Q: The target is an anti-sigma factor antagonist from Streptomyces: MTDTLRLSVRRPGPDLAVATLIGDVDLHTAPVLRADALELIETGTPRLILDLAQVDYFDSTGLSVLIGIWHAAREAGGTLVLAAVPGRLTRMLSLTGVDALLPVHATLAEALAYSGGGASG

The starting nanobody, numbered sequentially along its chain, is: DVQLVESGGGLVQAGGSLRLSCAASGFTISNDYMYWGRQAPGKGREWVSGIITNGDFTAYASSVKGRFTISRDNAKNTLYLQMNNLKPEDTALYYCAKLWLKDRDHIYWGQGTQVTVSS

This is the structural model for those sequences.
């Protein structure tokens, strides 16, 4: 009943995960986002794309959690990238400078291209 | 209630230094994103520098990188901005901020502290 946020995860590459967020990110669900994303990073996918296309609500608690996840991904040698961020949240990220900390893309396809989608040398 | 109070501004000659402080109350700065912004006369607000409190990760606008250093003291619940090699274009009202998204697009800002850099 209290879990109004779900993460649907796929791994398009060996160290890259895409987590699609479905629902709301607020005071009650932000801990779920943090725990699940940190687990992905700690268990071998430190390059993480969060797809926000199905997020209905997002508040400052969620933003603080995103920054914490970004920090953890960087500590693990990876990255955090946001995709399909709602327009209102995109504007807020720009006004606060958070988009200077982590890349934000309008679409998942753009985020995958930015992340280098499994290119081999 | 969230409250942010800036101090440390003033008049300084170009090339000089200032250290700004932002005392926070109504929340504890620990694992938060906070930032400094500024607003020059006749211009819109400009993001200057932001900080995540775990591990001292920081980011800077390109116009201030290498000259400004953001830091915090969690025990004093205070955010700092060390400004070195100041230029006249740094003249602005400087404010610290915390993003609060309740009721859409709400940002908590302090009143700001004026920094004026003379040639």
């Amino acid at each position: 009943m209290t879990d109004t946020l779900r993460l649907s995860v796929r791994r398009p590459g060996p160290d890259l995960a895409v987590a699609t967020l479905i629902g709301d990110v607020d005071l009650h669900t932000a801990p779920v986002l943090r725990a699940d994303a940190l687990e992905l990073i700690e268990t071998g996918t430190p390059r993480l794309i969060l797809d926000l296309a199905q997020v209905d609500y997002f508040d400052s608690t969620g933003l603080s959690v995103l920054i914490g996840i970004w920090h953890a991904a960087r500590e693990a040698g990876g990255t955090l990238v946001l995709a399909a961020v709602p327009g209102r949240l995109t504007r807020m990220l720009s006004l606060t400078g958070v988009d200077a900390l982590l890349p934000v893309h309008a679409t998942l396809a753009e985020a995958l291209a930015y992340s280098g989608g499994g290119a081999s040398g | 209630d969230v409250q942010l109070v800036e101090s440390g501004g003033g008049l300084v000659q170009a090339g000089g230094s200032l250290r700004l402080s932002c005392a926070a109350s109504g929340f504890t700065i620990s694992n938060d994103y906070m930032y400094w912004g500024r607003q020059a006369p006749g211009k819109g607000r400009e993001w200057v520098s932001g900080i995540i409190t775990n591990g001292d990760f920081t980011a800077y606008a390109s116009s201030v990188k290498g000259r400004f250093t953001i830091s915090r003291d969690n025990a004093k619940n205070t955010l700092y901005l060390q400004m070195n090699n100041l230029k006249p274009e740094d003249t602005a009202l400087y404010y610290c901020a915390k993003l609060w998204l309740k009721d859409r697009d709400h940002i908590y800002w302090g009143q700001g502290t004026q920094v004026t850099v003379s040639s």

A: All structures and binding effects here are computed predictions, presumably reasonable guesses, and none is measured.

Q: The first trial makes the replacements Y33R and Y35W in the binder's CDR1. The starting design, our template, has no reliable pose to show what either tyrosine touches. Is the variant a tighter or a looser binder?

A: Looser, by prediction, so the template stays. The variant has no reliable pose either, and contacts cannot explain the loss.

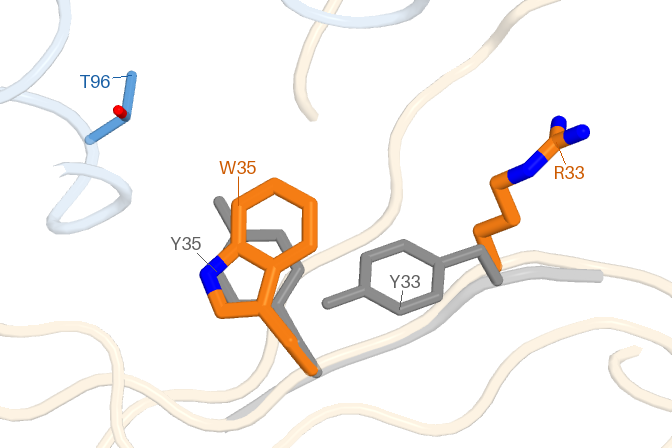
Y33R and Y35W near target T96, with the old binder laid onto the new pose, old side chains gray, new ones orange and target residues blue. Here and below, any dashes link polar atoms that lie close in one sampled model; some don't hold up in repeat predictions, and the text doesn't count them.

Q: Take D32S in CDR1 with L99D in CDR3, again with no contacts to go on. I claim this variant binds better than the template. Agree or disagree?

A: Disagree; it is predicted to bind worse. Trading a hydrophobic leucine for a charge may be costly, but the placement remains uncertain and either replacement could be responsible.

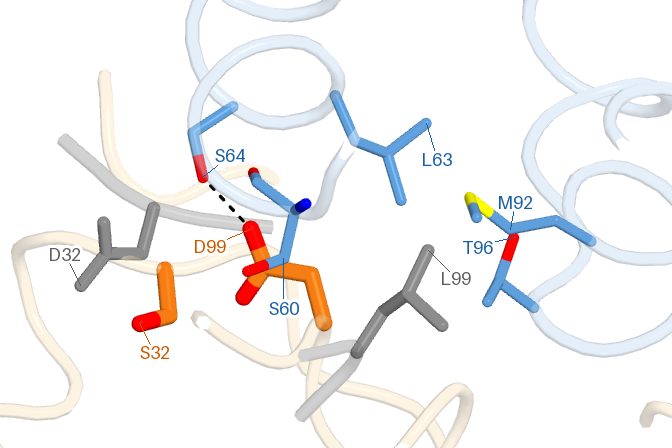
L99D and D32S with target S60, L63, S64, M92 and T96.

Q: Is G55Y in CDR2 with D105E in CDR3 an upgrade or a downgrade? Neither old residue has a defined partner.

A: Neither; it is modelled as a sideways move and is not kept. Binder Y55 rests against target H71 and binder E105 grazes target S60, with no evident benefit.

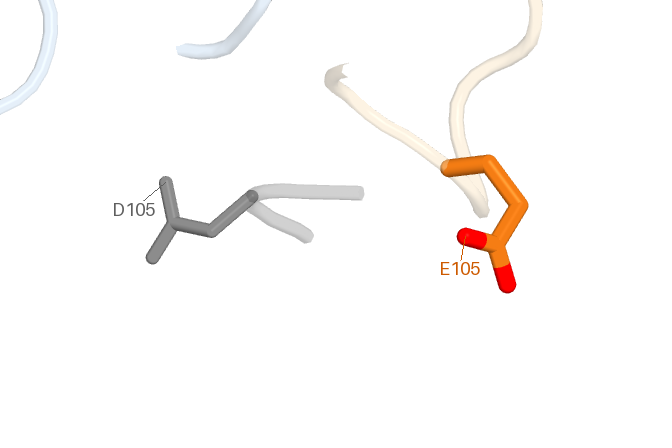
D105E, with the old binder laid onto the new pose and no target residue close enough to draw.

Q: What is the net effect of R104D and D105E, neighbours in the template's still unplaced CDR3?

A: No net effect is predicted, and the template stays. The loop becomes more negative, but the binder still finds no convincing position.

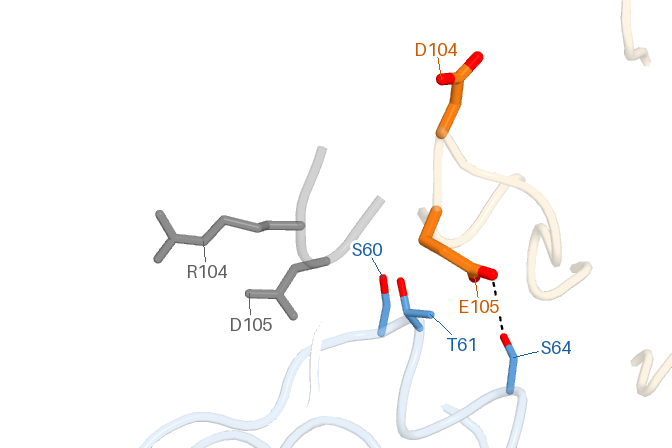
R104D and D105E with target S60, T61 and S64, the old binder overlaid on the new pose.

Q: I52V removes one carbon from a CDR2 isoleucine whose contacts are unknown. Tighter or looser?

A: Far tighter in the prediction, and this becomes the template. The binder now has a defined pose, with its V52 against I67 and W70 on a target helix. Valine keeps the branched, hydrophobic character, so the likely reason is fit: isoleucine may be a little too long here.

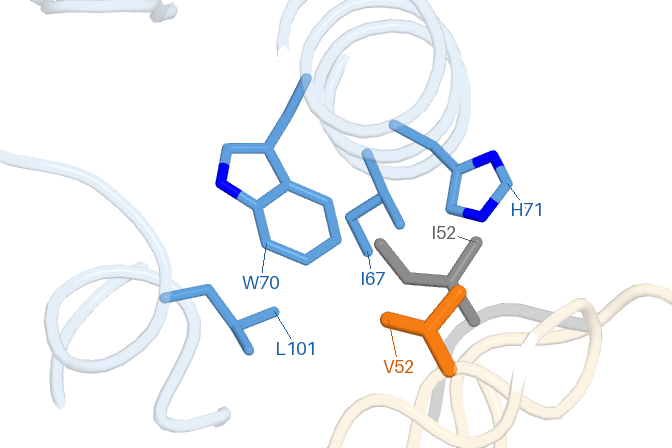
I52V with target I67, W70, H71 and L101.

Q: Y35N replaces a CDR1 tyrosine lying against target T96, and R104K a CDR3 arginine that just brushes target D59 and S60. I claim the pair binds better. Agree or disagree?

A: Disagree; predicted binding is far worse, and the pose becomes uncertain. Lysine preserves the charge, so I suspect the loss of the ring against target T96, though the replacements are not separated.

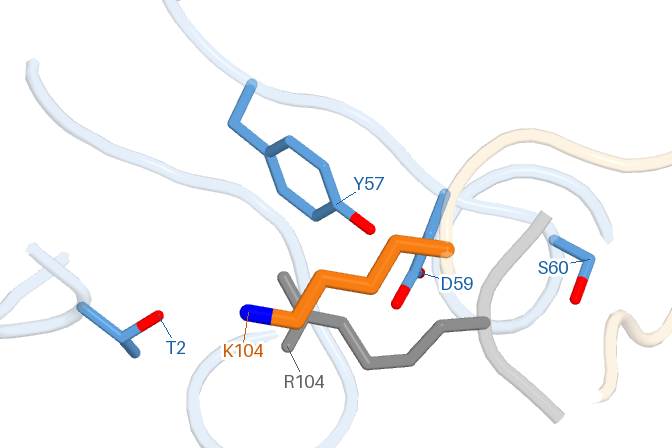
R104K with target T2, Y57, D59 and S60.

Q: G55P changes a CDR2 glycine in glancing contact with target H71. Upgrade or downgrade?

A: A predicted downgrade. Binder P55 holds no steady contact, although binder Y33 gains packing against target T96. Proline restricts the backbone and may bend the loop unfavorably while offering the target nothing.

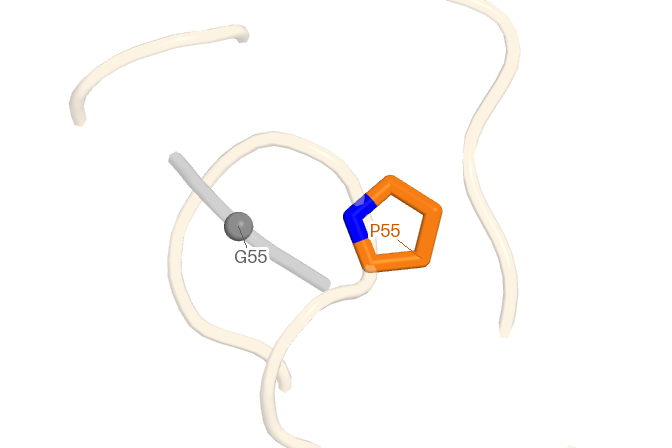
G55P, with the old binder overlaid on the new pose and no target residue within drawing range.

Q: V52F enlarges the valine against target I67 and W70, while R104F replaces the arginine skimming target D59 and S60. What is the net effect?

A: A large net loss in predicted binding, with no dependable pose. If isoleucine already crowds binder position 52, phenylalanine should crowd it more, but this pair cannot show what R104F does alone.

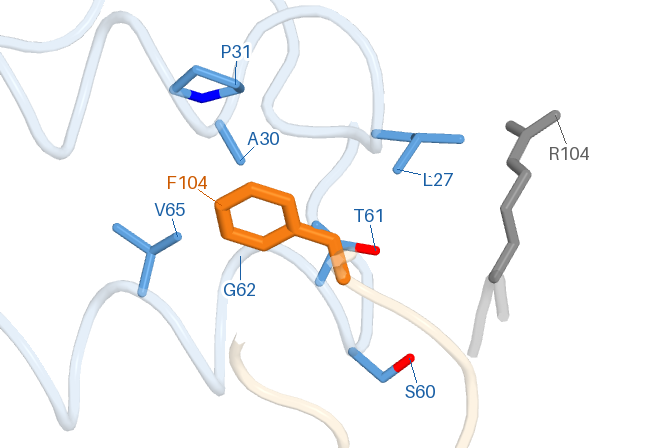
R104F with target L27, A30, P31, S60, T61, G62 and V65, the variant laid onto the template's pose.

Q: Consider Y33M and Y35M in CDR1. Binder Y33 sits against target I67 and L101 and hydrogen-bonds to the backbone of target T96, the residue that binder Y35 leans on. Tighter or looser?

A: Far looser, as modelled, and the binder can no longer be placed reliably. Methionine is hydrophobic but has neither a flat ring nor a hydroxyl, so greasiness alone seems insufficient for this pair of positions.

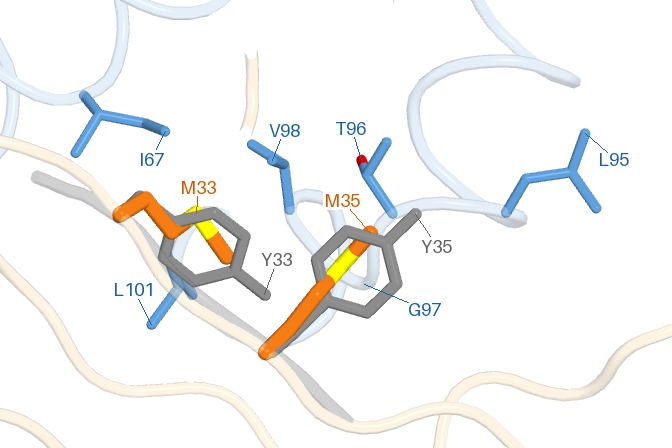
Y33M and Y35M with target I67, L95, T96, G97, V98 and L101, the variant laid onto the template's pose.

Q: In CDR3, W100S replaces a tryptophan that only grazes target S60, and R104F the arginine at the edge of target D59 and S60. I claim this binds better. Agree or disagree?

A: Agree, it is predicted to bind better and becomes the template. Binder S100 lightly touches target S64, while binder F104 settles onto target A30, P31, R34, T61 and V65. Binder N54 also gains a hydrogen bond to target H71, and binder L99 and L101 meet target I67. The phenyl ring probably suits the nonpolar surfaces of that helical patch, and removing the tryptophan may let the loop approach. The credit belongs to the pair.

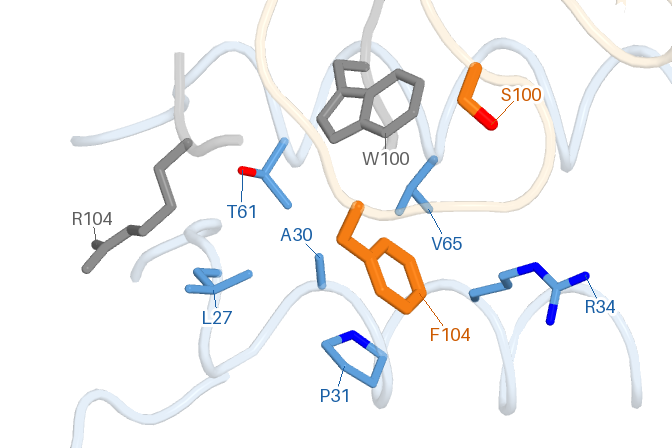
R104F and W100S with target L27, A30, P31, R34, T61 and V65, the old binder overlaid on the new pose.

Q: L101M and I107N alter CDR3, where the leucine contacts target I67 and the isoleucine skims target S60 and T96. Upgrade or downgrade?

A: Neither; a sideways move in the prediction, so the template stays. Binder M101 reaches target I67, G68 and H71, and binder N107 lies against target S60. These positions may be tolerant, or the two effects may cancel.

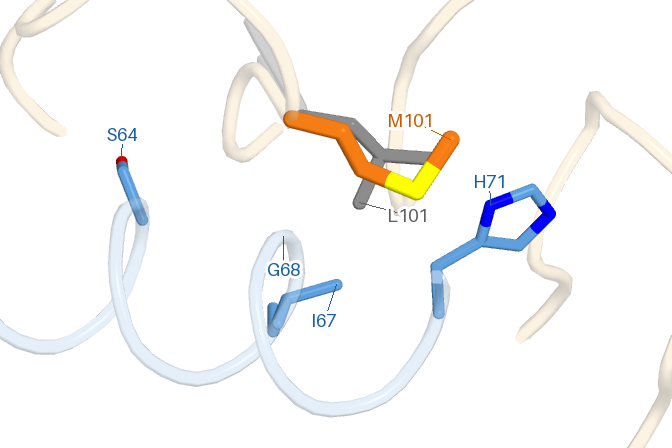
L101M with target S64, I67, G68 and H71.

Q: What is the net effect of V52T and F57Y in CDR2? The valine rests on target W70, and the phenylalanine on target W70 and R74.

A: A large computed loss. The pose shifts, putting binder T52 against target S64 and I67, and binder Y57 against target I67, G68 and H71. Binder N54 loses its hydrogen bond to target H71, and binder F104 leaves target A30 and P31. Each replacement introduces a hydroxyl, and threonine's may be unwelcome in a hydrophobic spot, though this trial does not isolate it.

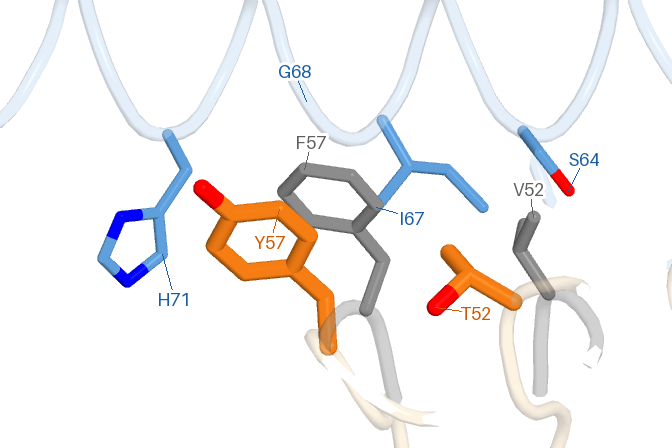
F57Y and V52T with target S64, I67, G68 and H71, the old binder overlaid on the new pose.

Q: F104V alone shrinks the CDR3 residue covering target A30, P31, R34, T61 and V65. Tighter or looser?

A: Predicted to be far looser. Binder V104 contacts target M92 instead of that patch, and the bond from binder N54 to target H71 disappears. Valine is presumably too short to span the surface that the ring covers.

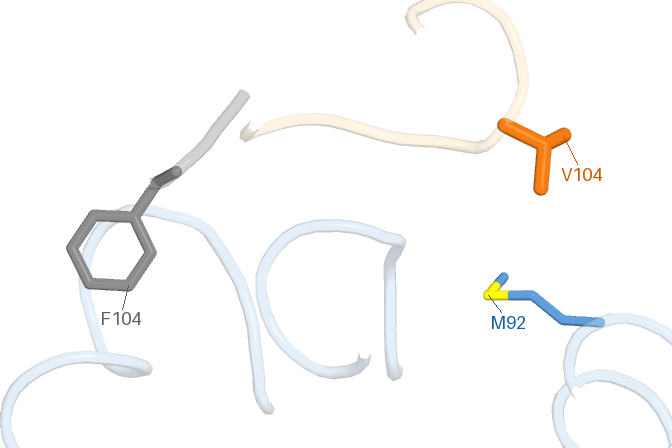
F104V with target M92, the old binder overlaid on the new pose.

Q: Take Y33I with F57D. Binder Y33 now contacts target I67, T96, V98 and L101, with its hydrogen bond intact, and binder F57 lies on target W70 and R74. I claim the variant binds better. Agree or disagree?

A: Disagree; it is expected to bind far worse and has no trustworthy pose. Isoleucine cannot supply the hydrogen bond, and aspartate offers little surface to a tryptophan, whatever its attraction to an arginine. Either loss could be enough.

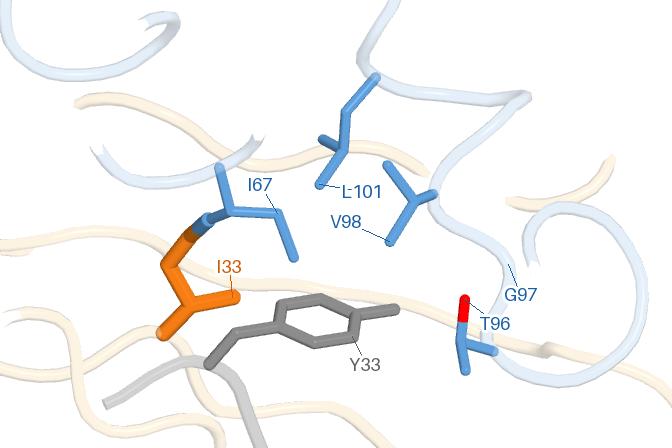
Y33I with target I67, T96, G97, V98 and L101.

Q: G55I and F57Y change CDR2, where the glycine now has no lasting contact and the phenylalanine meets target W70 and R74. Upgrade or downgrade?

A: A predicted upgrade, and the new template. Binder I55 nestles against target W70 and H71, and binder Y57 keeps the old ring's partners while adding target L101, although binder L99 loses target I67. Fuller coverage around the tryptophan probably helps, but neither replacement can claim the gain alone. Since tyrosine is acceptable here, V52T looks the likelier cause of the earlier shift in pose.

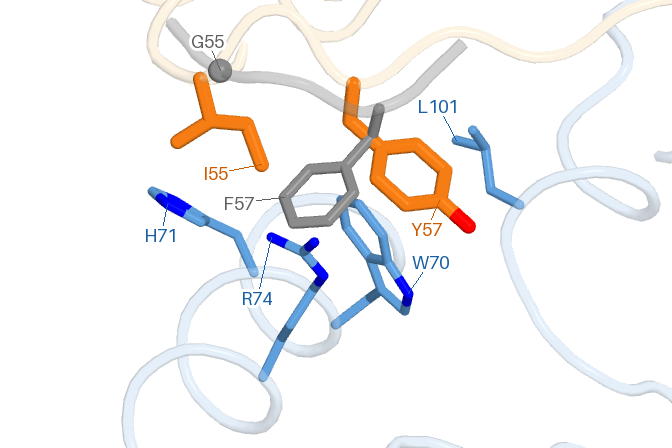
F57Y and G55I with target W70, H71, R74 and L101.

Q: What is the net effect of Y33R alone? The tyrosine lies against target I67 and L101 and bonds to the backbone of target T96.

A: A large net loss is predicted, along with the loss of a clear pose. Arginine can donate hydrogen bonds, but it would bring a charge into hydrophobic surroundings. Together with the methionine and isoleucine variants, this suggests that the site favors a ring with a polar tip.

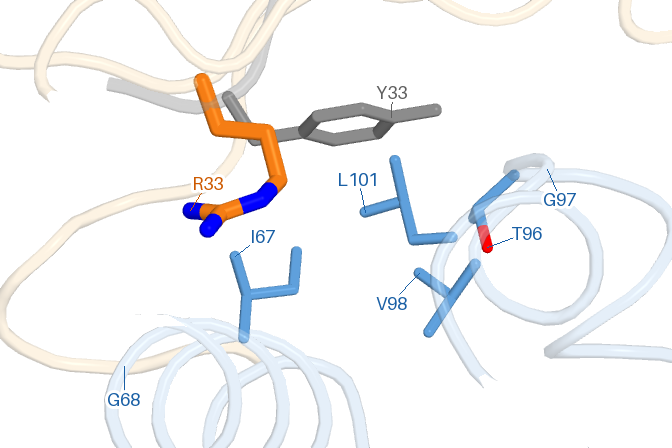
Y33R with target I67, G68, T96, G97, V98 and L101, the variant laid onto the template's pose.

Q: Y35F takes the hydroxyl off the ring against target T96, and Y57R replaces the ring against target W70, R74 and L101. Tighter or looser?

A: Looser, by prediction. Binder F35 keeps its contact with target T96. Binder R57 still lies along target W70, but loses target L101 and brings a positive charge close to target R74. Repulsion and reduced packing are plausible causes, though the missing hydroxyl at binder position 35 may contribute.

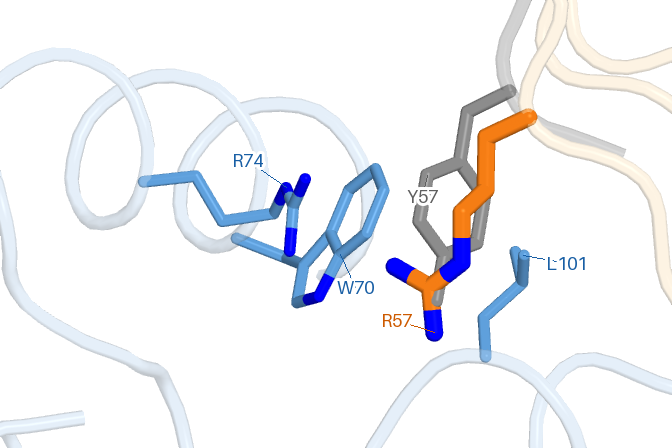
Y57R with target W70, R74 and L101.

Q: Y57K alone replaces that same ring on target W70, R74 and L101. I claim it binds better. Agree or disagree?

A: Disagree; modelled binding is far worse. Binder K57 merely brushes target L101, and binder F104 loses target A30. A flexible, charged chain apparently cannot stand in for a broad aromatic face.

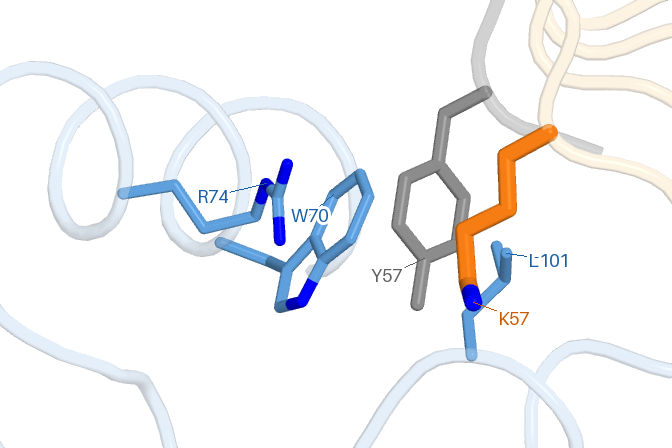
Y57K with target W70, R74 and L101.

Q: Y57V and F104E replace the tyrosine on target W70, R74 and L101 and the phenylalanine on target A30, P31, R34, T61 and V65. Upgrade or downgrade?

A: A large predicted downgrade. Binder V57 retains only target W70, binder E104 retains only target T61, and binder I107 comes away from target S60. Both positions probably miss their rings, in line with the single replacements at each.

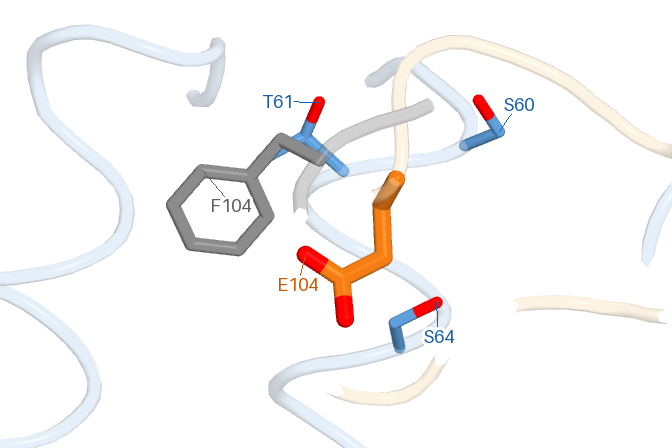
F104E with target S60, T61 and S64, the old binder overlaid on the new pose.

Q: Which design ranks best overall?

A: The one carrying I52V, G55I, F57Y, W100S and R104F, which has a confidently modelled interface and is predicted to bind far better than the start: DVQLVESGGGLVQAGGSLRLSCAASGFTISNDYMYWGRQAPGKGREWVSGIVTNIDYTAYASSVKGRFTISRDNAKNTLYLQMNNLKPEDTALYYCAKLSLKDFDHIYWGQGTQVTVSS

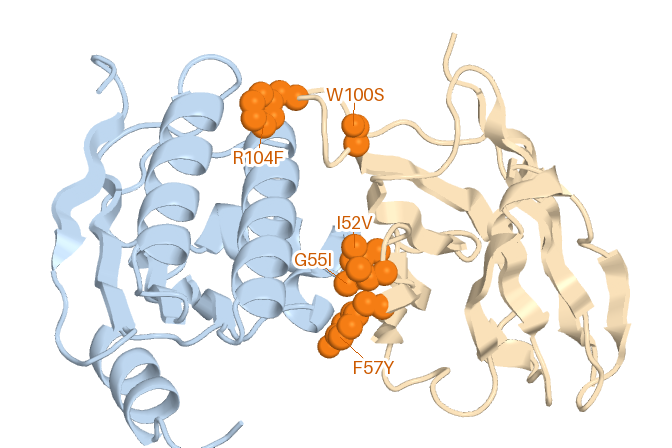
The whole final complex, with the target pale blue, the binder pale orange and side chains that differ from the start as orange spheres.

Q: What does this target want from a binder?

A: The predictions favor aromatic rings at binder positions 33, 57 and 104. Y33 covers target I67 and L101 while bonding to the backbone of target T96, Y57 lies on target W70, R74 and L101, and F104 spans target A30, P31, R34, T61 and V65. Beside target W70, they favor a small hydrophobic valine at binder position 52 and, in company with binder Y57, an isoleucine at 55.

Around these, binder Y35 rests on target T96, framework R45 meets target L95, and framework W47 covers target T96, G97 and A100 with another hydrogen bond to the T96 backbone. In CDR3, the small S100 bonds through its backbone to target S64, while binder L99, L101 and I107 line the target helix from S60 to I67.

The predictions argue against giving up the rings at binder positions 33, 57 and 104 for charged or smaller side chains, including a positive charge near target R74, and against proline at binder position 55. They also disfavor anything larger than valine at 52 and, on the weaker evidence of paired replacements, a polar residue there or the loss of the ring at 35.